The target is an IrrE N-terminal-like domain-containing protein, possibly just one domain of it.

Target sequence: MYHPWRHARDLGLAIEFVNGLRPRGTYAAGLVQIRAGLSQRERRVVLAHEIVHCERGDDGIACSRWHLQKRERAVHLTAARRLLPIEEIIAAQHEPDPAIALWVDDYTLALRMRHLDPHERRQLDLATDEWRIA

Starting nanobody binder, numbered sequentially rather than by an antibody scheme: QVQLQESGGGLVQPGGSLRLSCIASGRTSSLNTMGWFRQVPGKERTFVSGIYLSIGYPYYVNSVKGRFTISRDRAKNTVYLQMNSLKPEDTAVYYCAALDKARERIYWGQGTQVTVSS

Co-folded model of the target and the binder:
Amino acid sequence: MYHPWRHARDLGLAIEFVNGLRPRGTYAAGLVQIRAGLSQRERRVVLAHEIVHCERGDDGIACSRWHLQKRERAVHLTAARRLLPIEEIIAAQHEPDPAIALWVDDYTLALRMRHLDPHERRQLDLATDEWRIA
Amino acid sequence: QVQLQESGGGLVQPGGSLRLSCIASGRTSSLNTMGWFRQVPGKERTFVSGIYLSIGYPYYVNSVKGRFTISRDRAKNTVYLQMNSLKPEDTAVYYCAALDKARERIYWGQGTQVTVSS
Repeated sequence: MYHPWRHARDLGLAIEFVNGLRPRGTYAAGLVQIRAGLSQRERRVVLAHEIVHCERGDDGIACSRWHLQKRERAVHLTAARRLLPIEEIIAAQHEPDPAIALWVDDYTLALRMRHLDPHERRQLDLATDEWRIA
Repeated sequence: QVQLQESGGGLVQPGGSLRLSCIASGRTSSLNTMGWFRQVPGKERTFVSGIYLSIGYPYYVNSVKGRFTISRDRAKNTVYLQMNSLKPEDTAVYYCAALDKARERIYWGQGTQVTVSS
């Protein structure tokens, strides 16, 4: 399982929790700010997103609506691929609440499922021999 | 028990489109997958498309990939099959199916006729 807190430490990032932060997270100059009061699941997703901004050199970029901007969707897709490796998706494929089981939110899971590559699709297809009844 | 109600079949010209719907009712909470099969008179029922209800992953038989799109609405216990670029070989009775792995049961609808003819 991908561990954004360890990844942030390995990159030398500082992390702050900020009351009333308008976006859920921001990145600038080696500092990630995360809105205080988010659940642990939400914090994990936000940190993973901001790490991608750090890796891209996107100083001072903040967005509360990731789905509305092409760059923010691309950034979040990179984070979603780290948060949701195909083997974990296969293991959770029949969970009643798969976003909870995978420790992400519904948007992150939906985005990931819309952007499966052909190899990942083949892995899911091989796992889908489900219309057999003994 | 689970009941499946199909709708949306009909007569269409080659190259046309139809949208099939299937509403599941009853004890639907344990269903894993819903999908579509089709049957031509005198032949066995064959798989067309399925969708995992939990993660929303769609999958298809090769002959319909790129032309058919399956989707689901979890709140309505409904699956849809959007059928585009229809060909005469798509002519069949289309059956909705629902899989309950825990109960080892497949539930079937009554079928809806799709006819593709000039």

All structures and binding outcomes here are computed predictions, and none has been measured in an assay.

## Trial 1

The binder's CDR2 residue Tyr52 packs against target Gln93, His94, Thr128 and Glu130. Is Y52K beneficial, detrimental or neutral?

Prediction: Beneficial. Lys52 forms a salt bridge with Glu130 and a hydrogen bond to Gln93, while still lying against Thr128. The charge pairing probably outweighs the loss of binder Arg74's bond to the target's Pro96 backbone. This variant becomes the baseline.

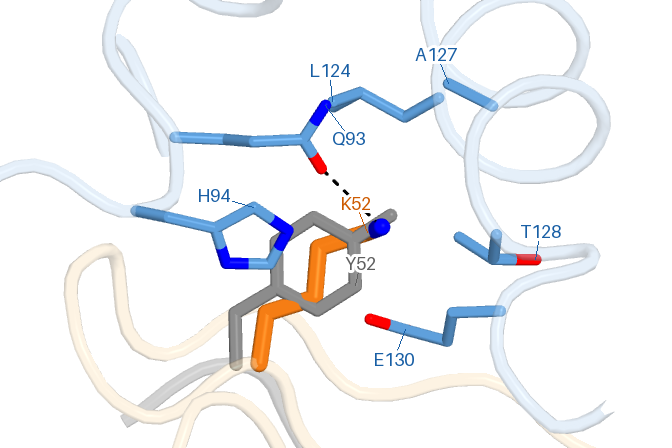
Y52K near target Gln93, Thr128 and Glu130, with the old side chain gray, the new one orange and target residues blue. Here and below, any dashes link polar atoms that lie close in one sampled model; the text counts only contacts that most of the models share.

## Trial 2

Binder Ala97, in CDR3, rests against target Trp131. What does A97Y do to binding?

Prediction: Decline, and a steep one. No reliable bound arrangement emerges. A tyrosine ring probably crowds the space that Trp131 needs.

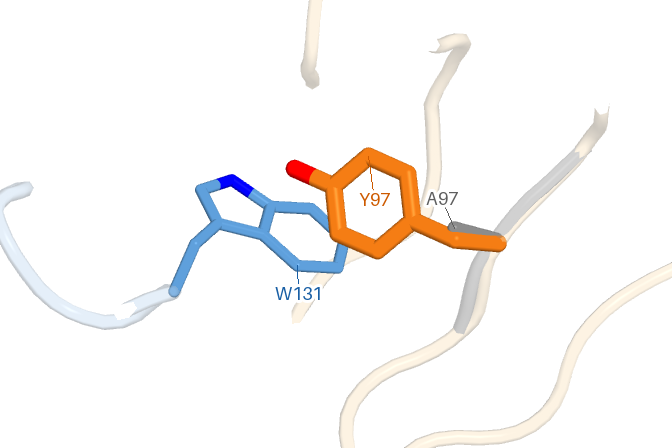
A97Y beside target Trp131, overlaid on the baseline pose.

## Trial 3

Binder Ile55, in CDR2, contacts target Gln93, Pro98 and Met113. After I55Q, how well does the nanobody bind?

Prediction: Probably far less well, with no dependable placement on the target. A polar amide seems a poor match for the greasy surface of Pro98 and Met113.

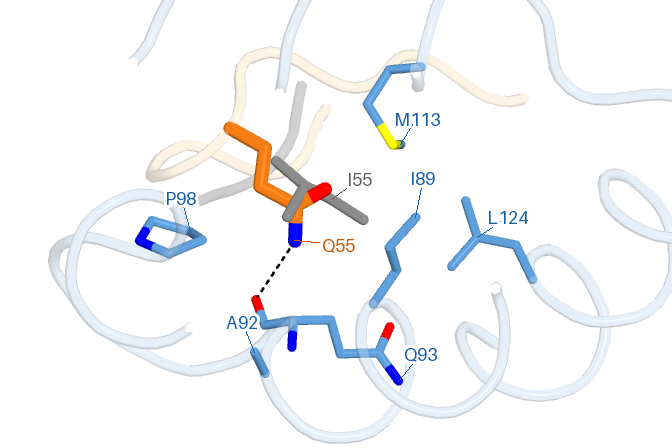
I55Q among target Gln93, Pro98 and Met113.

## Trial 4

Binder Thr33, in CDR1, hydrogen-bonds to target Glu130 and packs against Trp131. Which label fits T33R: beneficial, detrimental or neutral?

Prediction: Strongly detrimental. Arg33 forms a salt bridge with target Asp129, but binder Lys52 and Tyr59 lose their bonds to Glu130. The long side chain appears to disrupt a network worth more than the new charge pair.

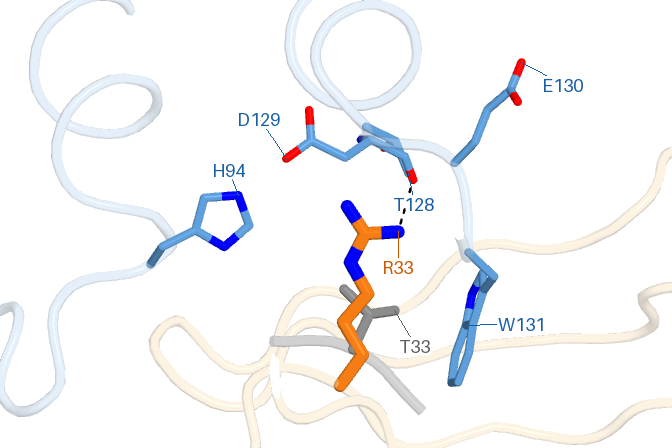
T33R near target Asp129, Glu130 and Trp131.

## Trial 5

Binder Lys52 pairs with target Glu130, and Ile55 lies against target Pro98 and Met113. What verdict describes the effect of K52E with I55W?

Prediction: Decline, by a wide margin. The complex cannot be modelled with confidence. Glu52 could repel Glu130 and Trp55 could be too bulky, but their effects are not separated.

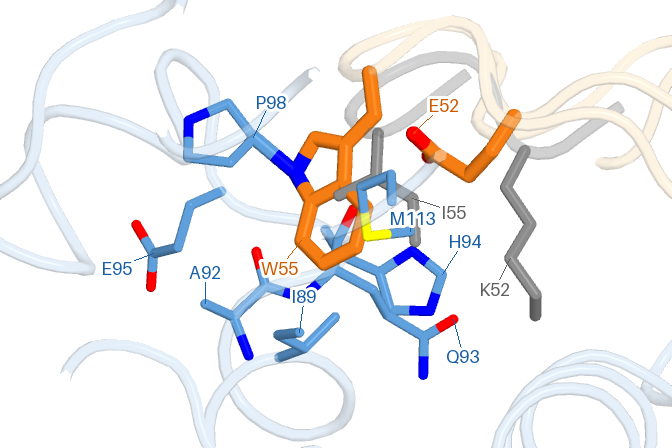
K52E and I55W near target Gln93, His94, Pro98 and Met113.

## Trial 6

Binder Thr33 contacts target Glu130 and Trp131, while Lys101 in CDR3 only grazes target His94 and Glu130. How well does the nanobody bind after T33S and K101L?

Prediction: Probably better than before. Ser33 keeps the hydrogen bond to Glu130, and Leu101 packs against His94. Retaining a small hydroxyl while adding nonpolar contact may explain the gain. Both replacements enter the baseline.

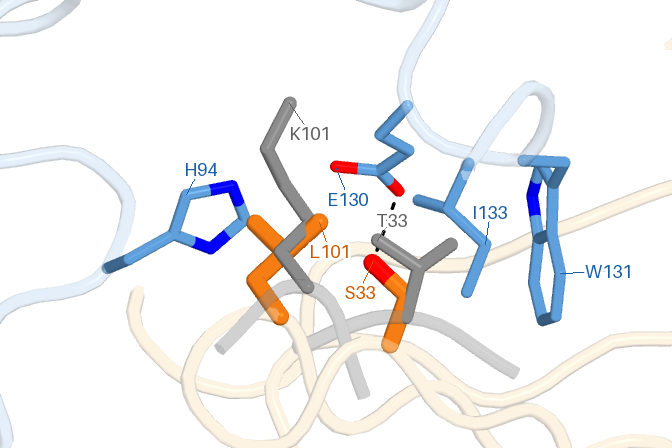
T33S and K101L near target His94, Glu130 and Trp131.

## Trial 7

Binder Ser33 hydrogen-bonds to target Glu130. Tyr59, in CDR2, bonds to target Glu130 and Trp131 and packs against Thr128. Is S33I with Y59F beneficial, detrimental or neutral?

Prediction: Highly detrimental, leaving no trustworthy pose. Each replacement removes a hydroxyl, so together they probably strip Glu130 of important partners.

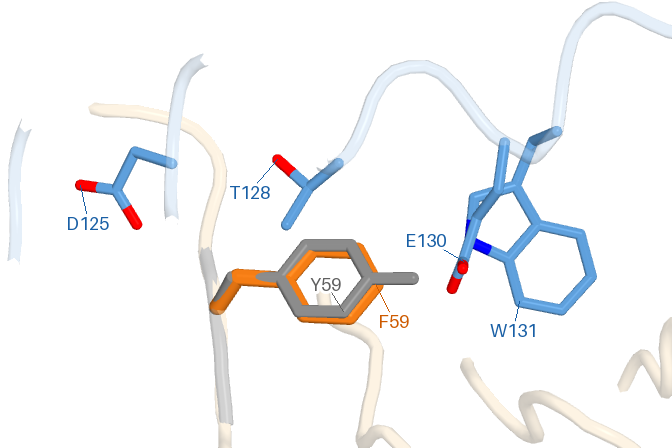
Y59F near target Thr128, Glu130 and Trp131, overlaid on the baseline pose.

## Trial 8

Binder Asn32, Ser54 and Leu101 all touch target His94. Ser54 also bonds to the target backbone at Gln93 and Glu95, and Tyr59 to Glu130 and Trp131. What follows from N32T, S54H, Y59I and L101N?

Prediction: Decline, a large one. Thr32 stays on His94 and His54 spreads along that loop, but the backbone bonds vanish. Ile59 and Asn101 hardly reach the target. The lost hydrogen bonds and packing may all contribute.

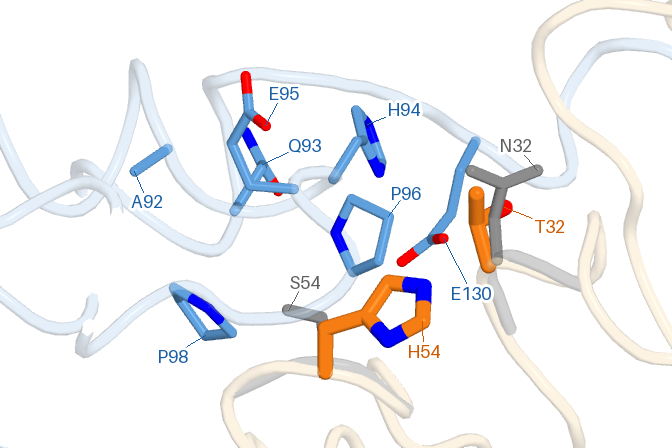
S54H and N32T beside target His94, Glu95, Pro96 and Pro98.

## Trial 9

Binder Ser33 and Tyr59 bond to target Glu130, Leu101 packs against target His94, and Arg105 in CDR3 brushes target Ile133. After S33T, Y59M, L101V and R105M, how well does the nanobody bind?

Prediction: Probably much less well. Thr33 touches Trp131 without bonding to Glu130, Met59 makes only glancing contact, and Val101 and Met105 make no lasting contact. Threonine served at position 33 earlier, so suspicion falls more on the other changes, especially losing Tyr59.

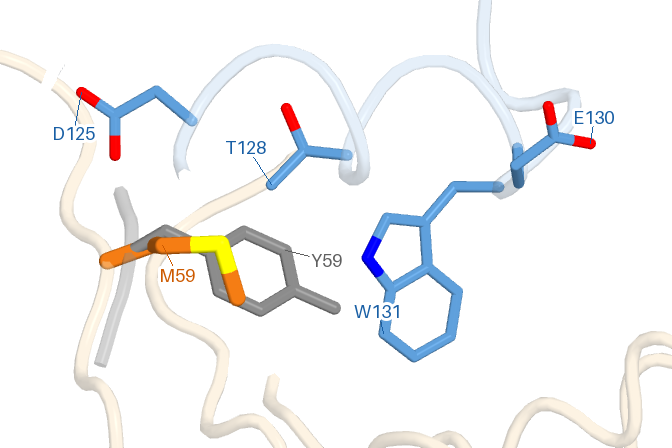
Y59M near target Asp125, Thr128, Glu130 and Trp131.

## Trial 10

In the binder's CDR3, Leu99 and Ile106 both pack against target Trp131 and Ile133, with Leu99 also touching Glu130. Choose a label for L99F with I106R: beneficial, detrimental or neutral.

Prediction: Very detrimental. Neither new residue packs against Ile133. Arg106 bonds to the target backbone at Glu130 and Arg132, while binder Tyr59 loses its bonds to Glu130 and Trp131. The larger side chains may unsettle the fit around the tryptophan.

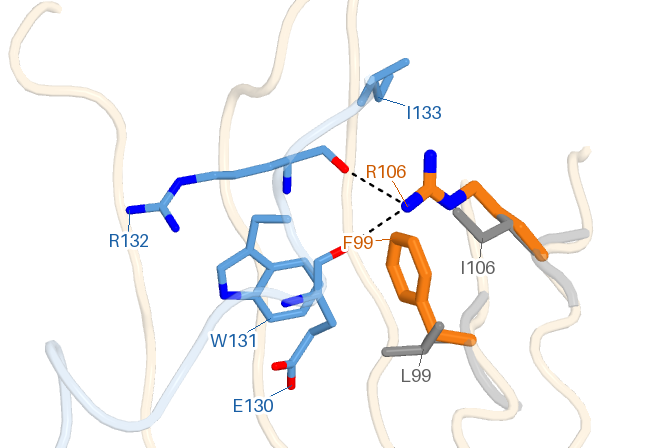
L99F and I106R near target Glu130, Trp131, Arg132 and Ile133.

## Trial 11

Binder Tyr57, in CDR2, packs against target Met113, Leu116 and Leu124 and hydrogen-bonds to Asp125. Binder Ala97 touches target Trp131. Which word sums up the effect of Y57L with A97G?

Prediction: Decline, and a severe one, with no convincing complex. Leucine cannot supply the bond to Asp125, and glycine removes the methyl group against Trp131. Either loss could be responsible.

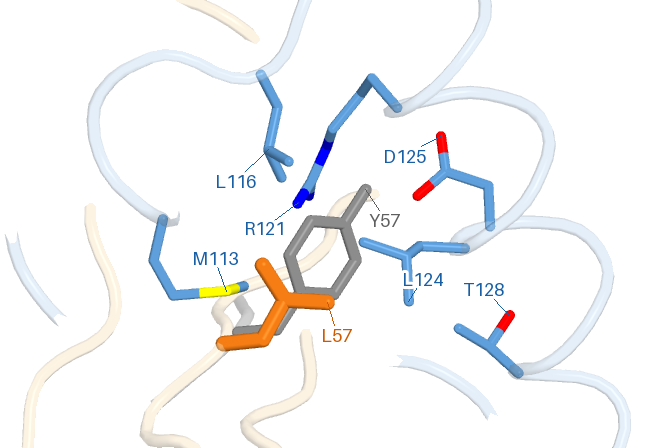
Y57L near target Met113, Leu116, Leu124 and Asp125.

## Trial 12

Binder Lys52 bonds to target Gln93 and Glu130, and Ala97 sits against target Trp131. How well does the nanobody bind with K52N and A97F?

Prediction: Probably far less well, and its position is uncertain. Asparagine cannot form the salt bridge, though a ring at position 97 may be damaging enough, as A97Y suggests.

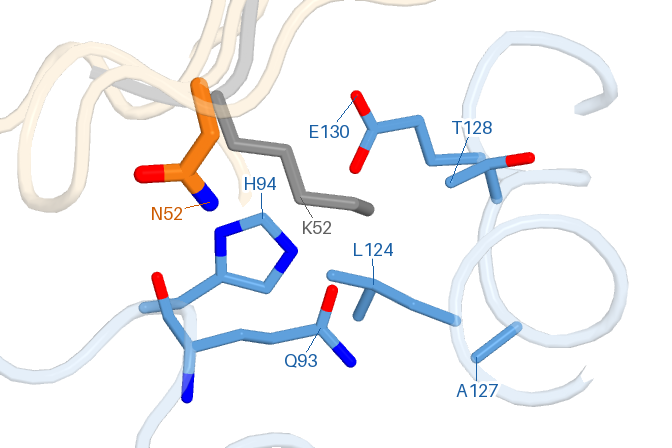
K52N near target Gln93, Thr128 and Glu130, overlaid on the baseline pose.

## Trial 13

Binder Ser54 touches target His94 and bonds to the backbone on either side of it. Binder Ile106 packs against target Trp131 and Ile133. Is S54G with I106V beneficial, detrimental or neutral?

Prediction: Beneficial. Gly54 gives up those bonds, and Val106 adds contact with target Ala134. Binder Asn32 and Arg74 now bond to the target backbone at His94 and Pro96 respectively, and Lys52 to target Thr128. Smaller side chains may let their neighbors settle closer. The pair is carried forward.

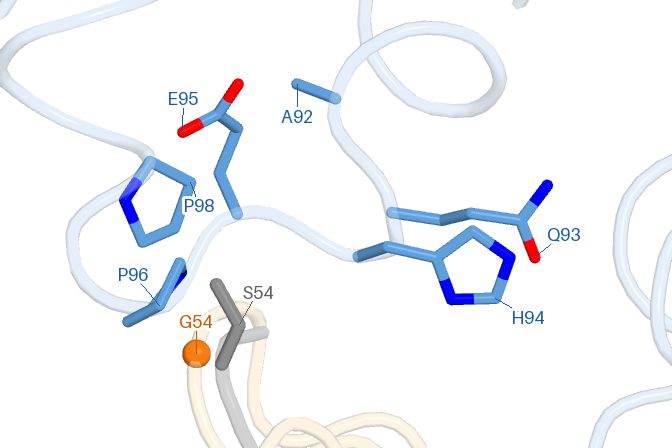
S54G beside target Gln93, His94, Glu95 and Pro96.

## Trial 14

Binder Ser30, in CDR1, has no stable contact, and Arg105 skims target Ile133. Lys52 pairs with target Glu130, and Tyr57 spans target Met113 to Asp125. What do S30Q, K52Q, Y57S and R105Q do to binding?

Prediction: Decline, a sharp one. No credible pose is found. Losing the charge at position 52 and the ring at 57 seems likelier to matter than the peripheral changes.

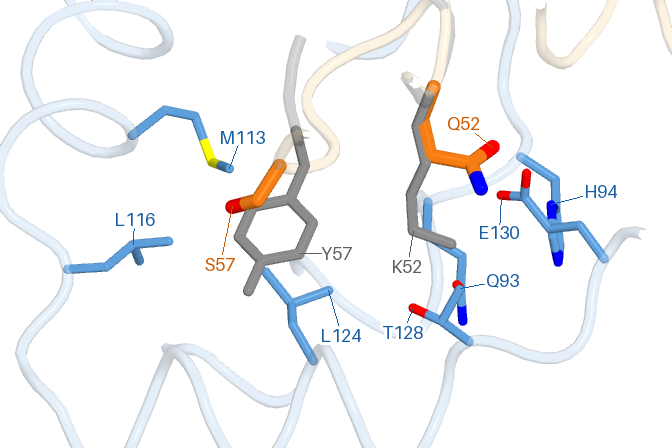
Y57S and K52Q near target Gln93, Met113, Leu124 and Glu130, overlaid on the baseline pose.

## Trial 15

Binder Thr28 in CDR1 and Pro58 in CDR2 make no steady contact. Leu99 packs against target Glu130, Trp131 and Ile133, and Glu104 in CDR3 grazes Ile133. After T28I, P58G, L99M and E104K, how well does the nanobody bind?

Prediction: Probably better than before. Met99 keeps leucine's partners, and the other new residues make little or no contact. Binder Ser33 and Leu101 gain packing against Glu130, while Val106 leaves Trp131. These small shifts do not clearly explain the result. All four replacements join the baseline.

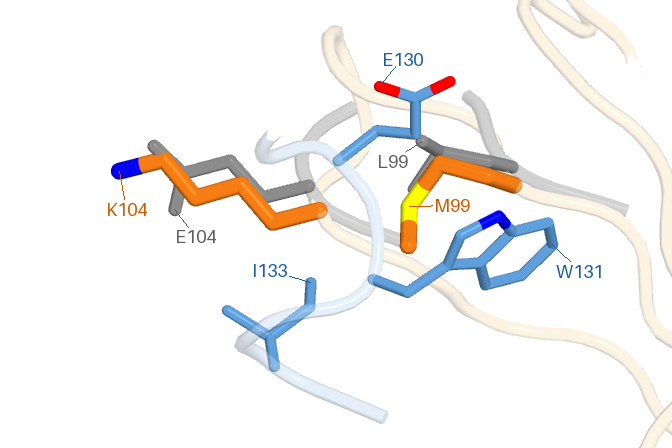
L99M and E104K near target Glu130, Trp131 and Ile133.

## Trial 16

Binder Ala98, in CDR3, only brushes target Trp131. Which label suits A98W: beneficial, detrimental or neutral?

Prediction: Neutral. Trp98 makes no persistent contact, so its bulk probably points away from the target. Minor gains and losses nearby appear to cancel, and the baseline keeps Ala98.

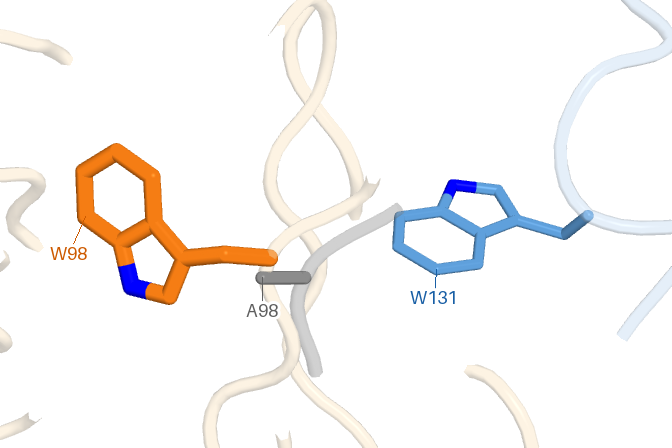
A98W near target Trp131.

## Trial 17

Binder Ile55 and Tyr57 share target Met113, with Tyr57 also bonding to Asp125 and the Arg121 backbone. Gly58 has no regular partner, and Leu101 touches target His94 and Glu130. What verdict describes the effect of I55V, Y57L, G58T and L101I?

Prediction: Decline, and a large one. The nanobody cannot be placed reliably. Shortening both side chains against Met113 and removing the tyrosine hydroxyl are plausible causes, though neither is isolated.

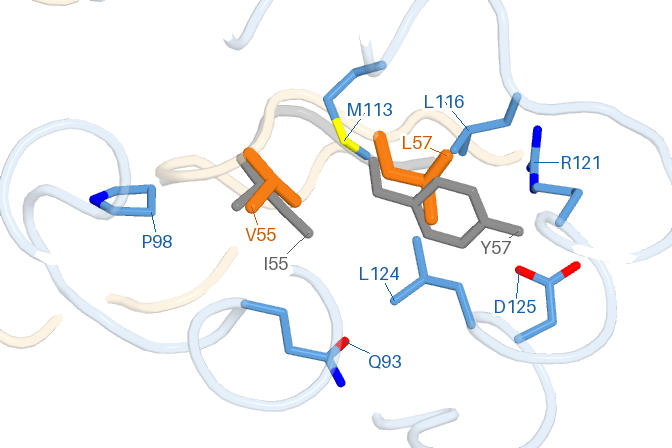
Y57L and I55V near target Pro98, Met113, Leu124 and Asp125.

## Trial 18

Binder Tyr57 packs against target Met113, Leu116, Arg121 and Leu124, and bonds to Asp125 and the Arg121 backbone. After Y57K, how well does the nanobody bind?

Prediction: Probably much less well, with no well-defined complex. Lysine could in principle pair with Asp125, but this largely nonpolar site seems to need the ring and its hydroxyl.

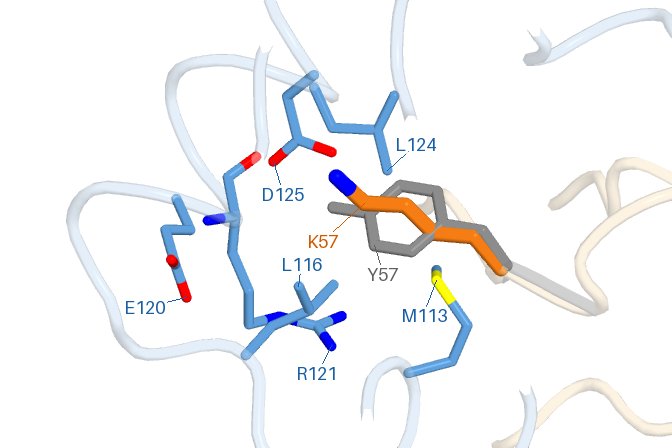
Y57K near target Met113, Leu116, Arg121 and Asp125, overlaid on the baseline pose.

## What the target favors

The best design comes from trial 15 and carries T28I, T33S, Y52K, S54G, P58G, L99M, K101L, E104K and I106V. It is predicted to bind far better than the starting nanobody, with a confidently modelled interface.

Final sequence: QVQLQESGGGLVQPGGSLRLSCIASGRISSLNSMGWFRQVPGKERTFVSGIKLGIGYGYYVNSVKGRFTISRDRAKNTVYLQMNSLKPEDTAVYYCAAMDLARKRVYWGQGTQVTVSS

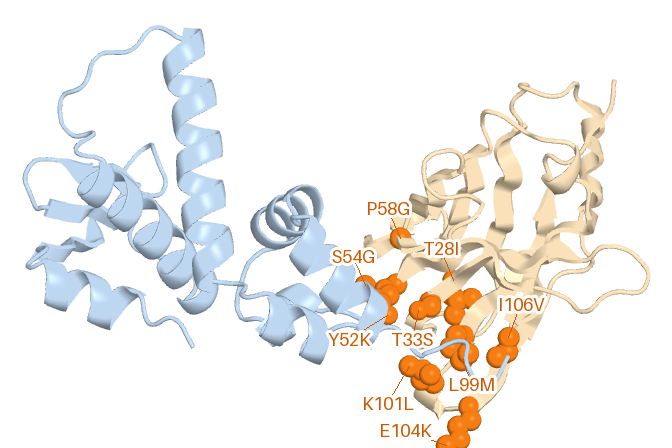
The final complex, with the target pale blue, the binder pale orange and side chains that differ from the start as orange spheres.

Around target Glu130, the predictions favor a positive lysine at binder position 52, a small hydroxyl at 33 and tyrosine at 59, although Tyr59 is never replaced alone. Target Trp131 packs against binder framework residues Phe37 and Phe47, a small Ala97 and an aliphatic residue at 99, methionine or leucine.

On the target patch around Met113, the predictions favor nonpolar isoleucine at binder position 55 and tyrosine at 57, which combines packing with a bond to Asp125. Binder Gly54 and Leu101 near the target's His94 loop, and Val106 near its Ala134, also suit the models, but each is introduced alongside another replacement.

The predictions argue against a ring at binder position 97, arginine at 33, a polar amide at 55 and any tested substitute for Tyr57. They also disfavor combinations that remove the charge at 52 or the hydroxyl at 59.